Minibinder design against a Flavobacteriales cytochrome c

A helical methionine sits at the heart of this site on cytochrome c from a Flavobacteriales bacterium, offering a binder both a greasy side chain and a backbone to hydrogen bond with. All structures and rankings here come from computation, and no affinity has been measured.

Target sequence: MSRPIIGITSLVLLAIACGSSDAPMGSGVDGGMSKGEQLYRMNCVLCHGGNGKLGFNGAKDLTASVLTKAEMTARVSEGKGAMQPFKNMLTGKEIDAVVDHVRALAKKK

Starting binder, 70 residues: SAEMIAMFDRWARFVEEMDRLMKARDKRGQYRSIREFKRYARAAKTPAARRVARNNMRQVRVLERMTAAQ

Modelled complex:
């Protein structure tokens, strides 16, 4: 277990970022940002954009997705094609929060 | 935190700008936009904003390679 300390340190940094995003700072200008939105902005915006429609690097339009919540959760967890898997970077609870945000983007078309 | 939220907003604008500049094949504009974002990210003060900035900078390195390959 001591041999992978460097790898554990990197994972701890990611976990710290996720923990920091849970602070009850909802009194800000935007009334607080959900953990799902924070994780989306950190991990997904490069390719999908703030509204889910950017299409950078061939990314799918998230607002046009026909996936169920369960299918979308599996897609984020396992990846597909150019989209990396997130199961080793985000917890199941964090992936669920990201998926809730993505589905809210589709409702705002 | 307000600084973290501002960093996320700046990132989203930068990504949209880069998409437009890449579609336009404006290589000089891409380097300028990257340089300006790096300056903004280096100015992050709070721990939360610094973590976001480090994450953004990993992605900026990918964009730099794409720009150079044009």
């Amino acid at each position: 277990m001591s041999r992978p300390i460097i790898g554990i340190t990197s994972l701890v940094l990611l976990a710290i970022a996720c923990g920091s995003s849970d602070a009850p700072m909802g009194s800000g200008v935007d009334g607080g940002m959900s953990k799902g939105e924070q994780l989306y902005r950190m991990n997904c915006v490069l390719c999908h954009g703030g509204n889910g429609k950017l299409g950078f690097n061939g990314a799918k339009d998230l607002t046009a997705s026909v996936l169920t919540k369960a299918e979308m959760t599996a897609r984020v967890s396992e990846g597909k094609g150019a989209m990396q898997p997130f199961k080793n970077m985000l917890t199941g609870k964090e992936i669920d929060a990201v998926v809730d945000h993505v589905r809210a983007l589709a409702k705002k078309k | 935190s307000a600084e973290m939220i501002a960093m996320f907003d700046r990132w989203a604008r930068f990504v949209e700008e880069m998409d437009r500049l890449m579609k336009a094949r404006d290589k000089r504009g891409q380097y300028r936009s990257i340089r300006e974002f790096k300056r903004y990210a280096r100015a992050a003060k709070t721990p939360a904003a610094r973590r976001v900035a480090r994450n953004n900078m990993r992605q900026v390195r990918v964009l730099e390679r794409m720009t150079a390959a044009q």

That methionine is the target's M42, which lies in a helical stretch with Q38, R41, V45 and L46. Loops contribute M33 on one side and L54 and F56 on the other. The starting binder meets this surface with its first and third helices. Each candidate is made from the current lead and compared with it.

Candidate 1. The swap is M22F, in the binder's first helix, where the methionine rests against the target's F56. Predicted affinity rises, and this becomes the current lead. F22 keeps the same partner, and a flat, rigid ring probably covers the target's aromatic side chain better than a flexible methionine does.

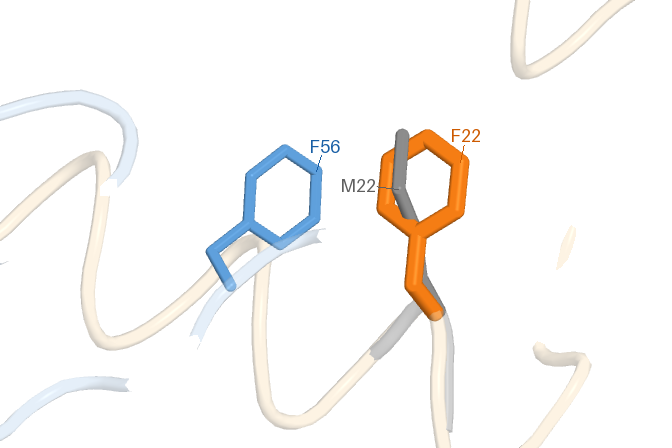
M22F beside target F56, with the old binder laid onto the new pose, the old side chain in gray, the new one in orange and the target's residues in blue. Dashes in these pictures mark polar contacts in a single prediction; only those that persist from model to model count as bonds in the text.

Candidate 2. D9T, D19M, L63Y and R65Y are made together. Binder D9 forms a salt bridge with target R41, D19 lies against target L54 and F56, L63 against target L46 and F56, and R65 against target L13. The candidate ranks far lower. M19 and Y63 keep their partners, but T9 only grazes R41, Y65 has no stable contact, and binder F22 leaves F56. New contacts from binder I5 and V62 do not compensate. The lost salt bridge is a plausible cost, though no single swap can be blamed.

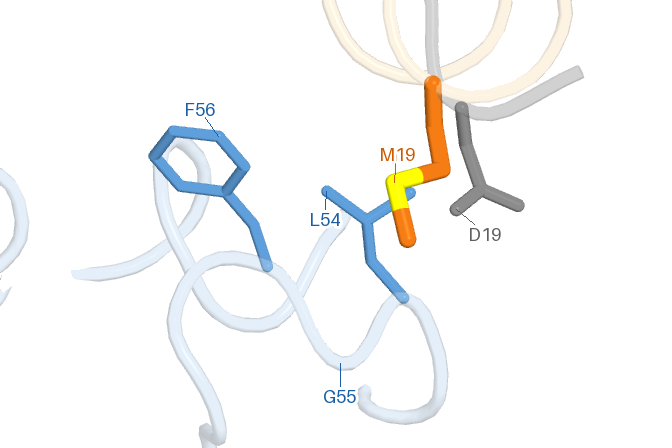
D19M with target L54, G55 and F56.

Candidate 3. A12V enlarges a first-helix alanine that only brushes the target's V45. The swap is predicted to be strongly deleterious. V12 now packs against target R41 and V45, and binder I5 gains contact with target G31 and M33, so added contact is no guarantee of improvement. Valine branches right next to the backbone, which may suit both the helix and this spot poorly.

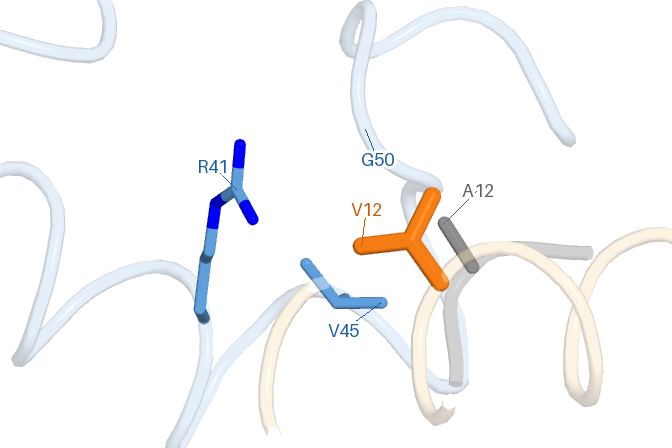
A12V with target R41, V45 and G50.

Candidate 4. D19H replaces the binder aspartate that lies against the target's loop residues L54 and F56. This version is predicted to bind more weakly. The histidine touches the same residues, and binder I5 picks up target M33. The contacts do not explain the drop.

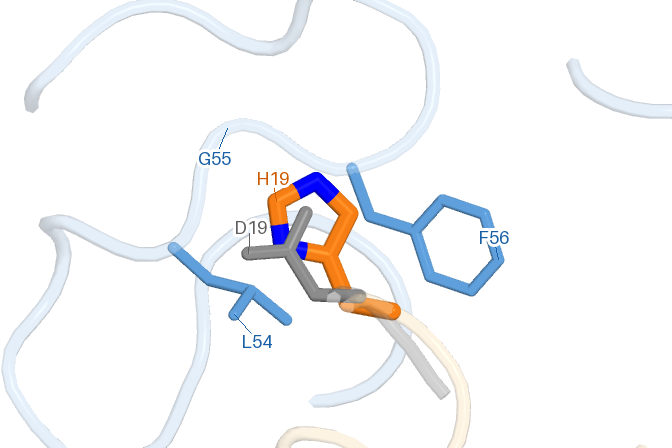
D19H with target L54, G55 and F56.

Candidate 5. V15I adds a carbon to a binder valine nestled among target V45, L46 and L54. Predicted affinity falls sharply. I15 retains only L46, and binder W11 loses its own contact with that leucine, while binder I5 gains target G31. Space here seems tight enough that a larger side chain disturbs the packing around it.

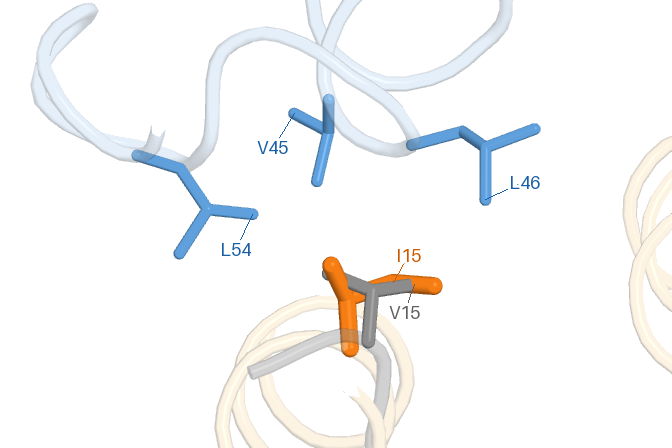
V15I with target V45, L46 and L54.

Candidate 6. W11I and V52L change both contacting helices. Binder W11 covers target V45 and L46, and V52 rests on target M42. The pair ranks far lower. The binder cannot be placed on the target with confidence, so there are no new contacts to read. Losing the broad tryptophan ring or crowding M42 could each be responsible.

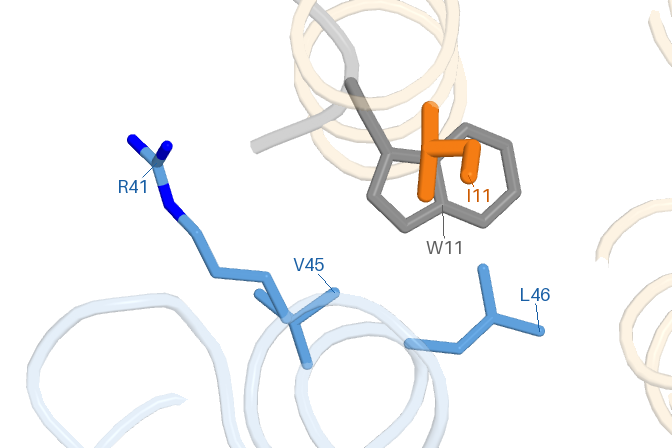
W11I with target R41, V45 and L46.

Candidate 7. Q59V, in the third helix, replaces a glutamine that hydrogen bonds to the backbone of target M42 and leans on target L46. The predicted effect is severely deleterious. Again no reliable pose emerges. A valine side chain is short and cannot hydrogen bond, so it probably leaves the binder without an important anchor.

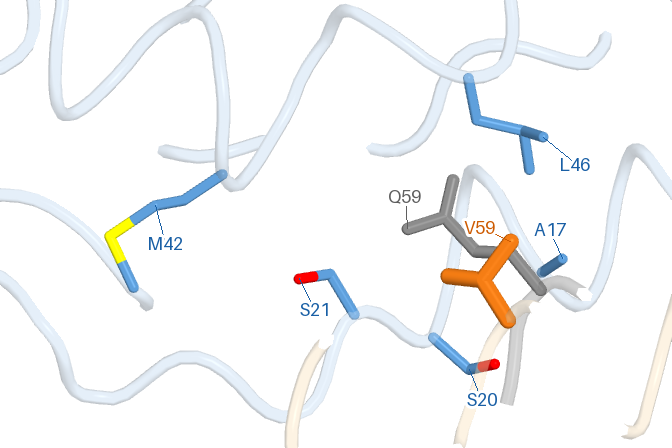
Q59V with target A17, S20, S21, M42 and L46.

Candidate 8. Q59L puts a longer hydrophobic residue in place of that same glutamine, the partner of target M42 and L46. The binder is predicted to bind much more weakly. L59 still packs against L46, but the hydrogen bond to M42 is gone, as is a backbone hydrogen bond from binder S1 to target D30. Together with the valine result, this suggests that the polar amide is what matters at position 59.

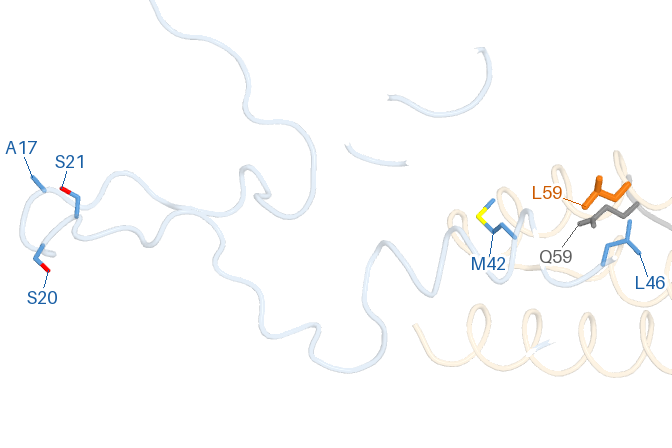
Q59L with target A17, S20, S21, M42 and L46.

Candidate 9. I5D is paired with N56Y. In the current lead, binder I5 only skims target G31 and M33, and binder N56 has no consistent partner. The candidate ranks higher and takes over as the current lead. D5 remains marginal, while Y56 packs against target M42 and hydrogen bonds to the backbone of target R41. The pose shifts, costing binder N55 its hydrogen bond to M42 and Q59 its packing on target L46. The tyrosine looks the likelier source of the gain, but neither swap is tested alone.

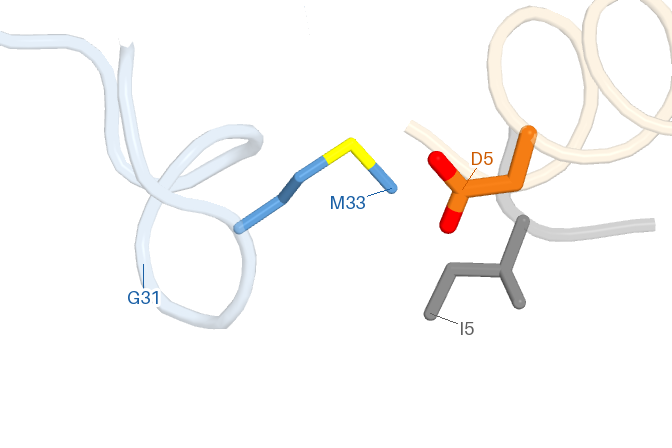
I5D with target G31 and M33.

Candidate 10. N55Q lengthens a third-helix asparagine that now simply lies against the target's M42. The change is predicted to be neutral, and the current lead stays. Q55 keeps that contact and adds a hydrogen bond to target N43 as the pose shifts. The new bond may do little more than replace bonds to water.

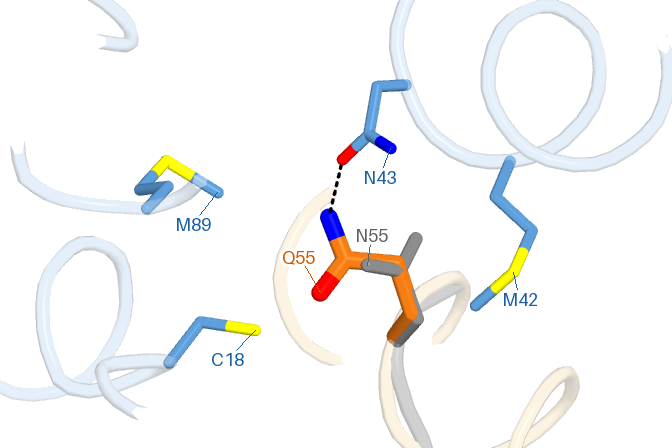
N55Q with target C18, M42, N43 and M89, the old binder laid onto the new pose.

Candidate 11. F22L takes away the binder ring that meets the target's F56. Predicted affinity falls. L22 still reaches F56, but binder V15 loses target V45 and L54. Phenylalanine has now ranked above both methionine and leucine, which suggests that a ring covers F56 better and may steady the rest of the helix.

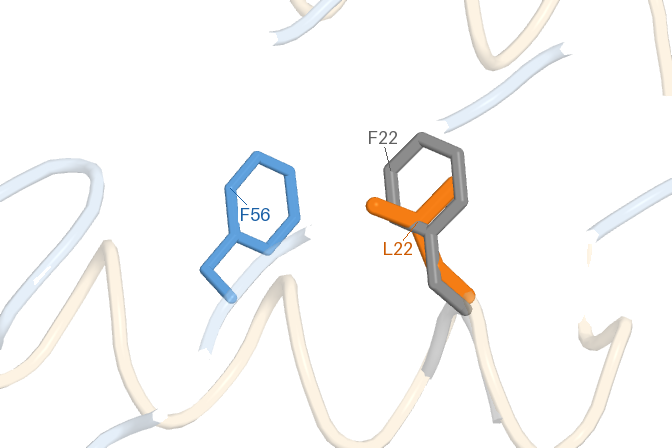
F22L with target F56, the old binder laid onto the new pose.

Candidate 12. D19V places a hydrophobic residue where the binder's aspartate meets target L54 and F56. It ranks lower. V19 keeps both contacts, but the pose moves and binder V15 loses L54. Nonpolar neighbours evidently do not ensure that a nonpolar side chain will fit better.

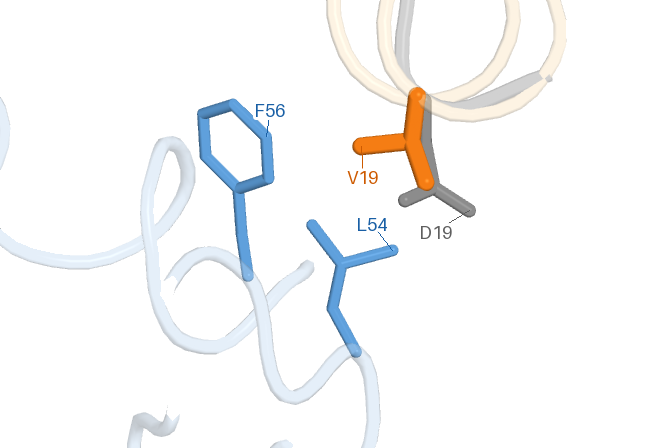
D19V with target L54 and F56, the old binder laid onto the new pose.

Candidate 13. V15I is combined with R58I. Binder V15 touches target V45, L46 and L54, whereas R58 has no lasting contact with the target. Much weaker binding is predicted. I58 also stays out of the interface, and I15 holds V45 and L46 but loses L54. Binder W11 comes off L46, just as in candidate 5, which points to crowding at position 15 as the likely cause.

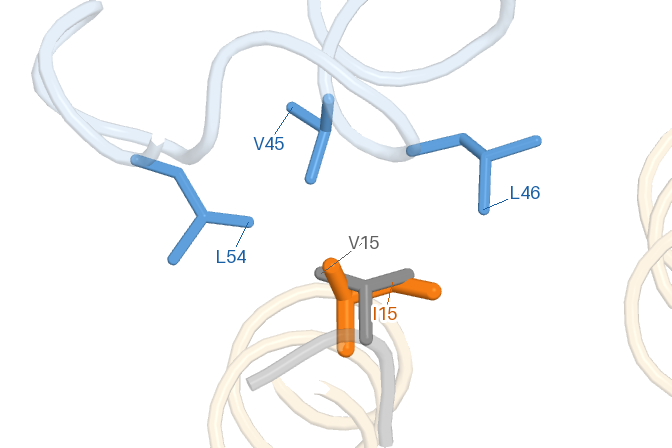
V15I with target V45, L46 and L54.

Candidate 14. The swaps are A12L, V15A, D19H and N55V. Binder A12 scarcely reaches target V45, V15 sits among target V45, L46 and L54, D19 meets target L54 and F56, and N55 rests on target M42. The combination is predicted to be beneficial and becomes the current lead. In a shifted pose, L12 packs against target V45 and G49, A15 keeps V45 and L46, H19 adds target G55, and V55 stays on M42. Binder M18 gains target F56 as binder M66 loses it. Shrinking position 15 may let the helix settle so that leucine and histidine fit on either side. That could explain why D19H, deleterious alone, is accepted here, although no swap can be credited individually.

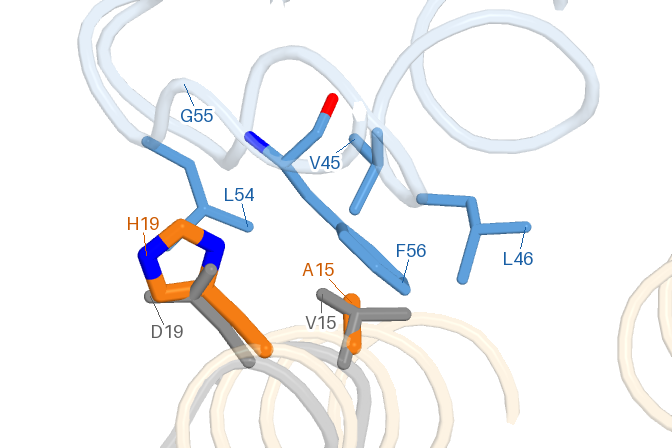
V15A and D19H with target V45, L46, L54, G55 and F56.

Candidate 15. Y56F and L63I both alter the third helix. Binder Y56 packs against target M42 and hydrogen bonds to the backbone of target R41, while L63 touches target L46 and F56. Predicted affinity drops. Both new side chains preserve the packing, but the binder's phenylalanine lacks the hydroxyl that bonded to R41. That loss is the most visible explanation, though the isoleucine's different shape may contribute.

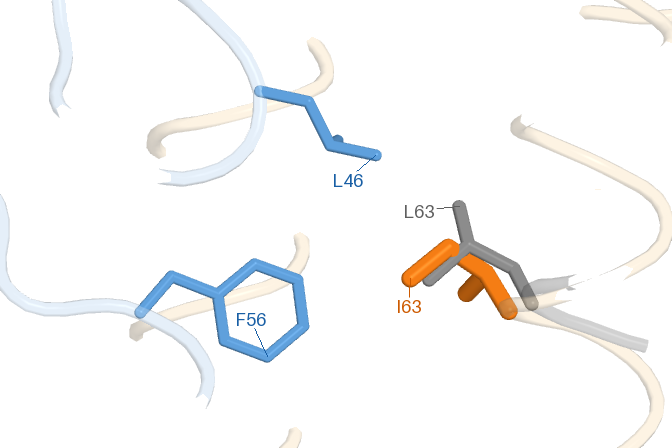
L63I with target L46 and F56.

Candidate 16. F8M and F22Y change the phenylalanines toward either end of the first helix. Binder F8 lies among target M33, Q38, R41 and M42, and F22 meets target F56. This candidate ranks far lower. Its placement on the target is too uncertain to interpret. Removing the well-surrounded ring at position 8 is a plausible cause, but the added hydroxyl at 22 cannot be ruled out.

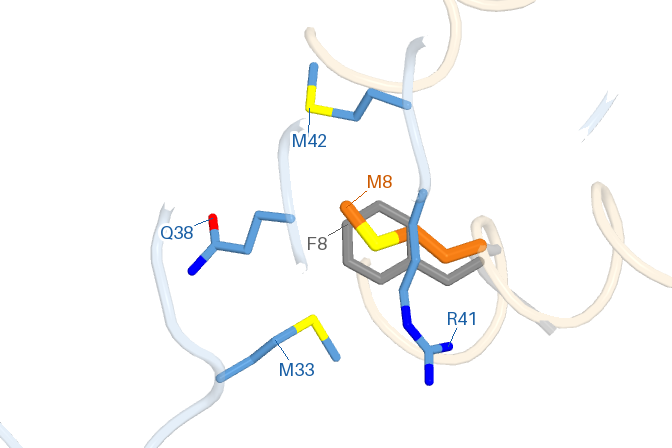
F8M with target M33, Q38, R41 and M42, the variant laid onto the earlier design's pose.

The best design overall is candidate 14, which carries I5D, A12L, V15A, D19H, M22F, N55V and N56Y. It ranks far higher than the starting binder, and its interface is predicted with confidence.

Final sequence: SAEMDAMFDRWLRFAEEMHRLFKARDKRGQYRSIREFKRYARAAKTPAARRVARVYMRQVRVLERMTAAQ

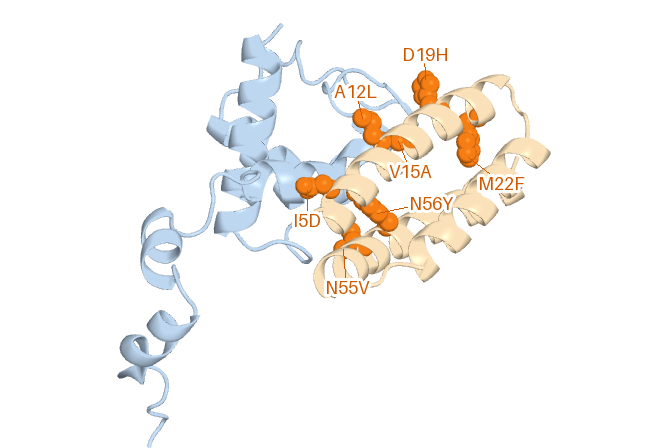
The final complex, with the target in pale blue, the binder in pale orange and the side chains that differ from the start as orange spheres.

The predictions favor a binder that surrounds the target's M42 with hydrophobic side chains and hydrogen bonds to the backbone nearby. Binder F8, V52, V55 and Y56 supply the packing, while Q59 bonds to the backbone of M42 and the hydroxyl of Y56 to that of R41. An acid at binder position 9 pairs with the charge on R41. Over target V45 and L46, the favored arrangement is a broad W11, a leucine at 12 and a small residue at 15. The target's F56 is best served by phenylalanine at 22, supported by binder M18, H19 and L63, with the histidine favored only alongside the other swaps of candidate 14.

The clearest things to avoid are a hydrophobic replacement for Q59, isoleucine at 15 and valine at 12, with milder predicted costs for leucine at 22 and valine at 19. Binder F8, D9, W11 and Y56 are also worth keeping, although each is replaced only in combination with other swaps.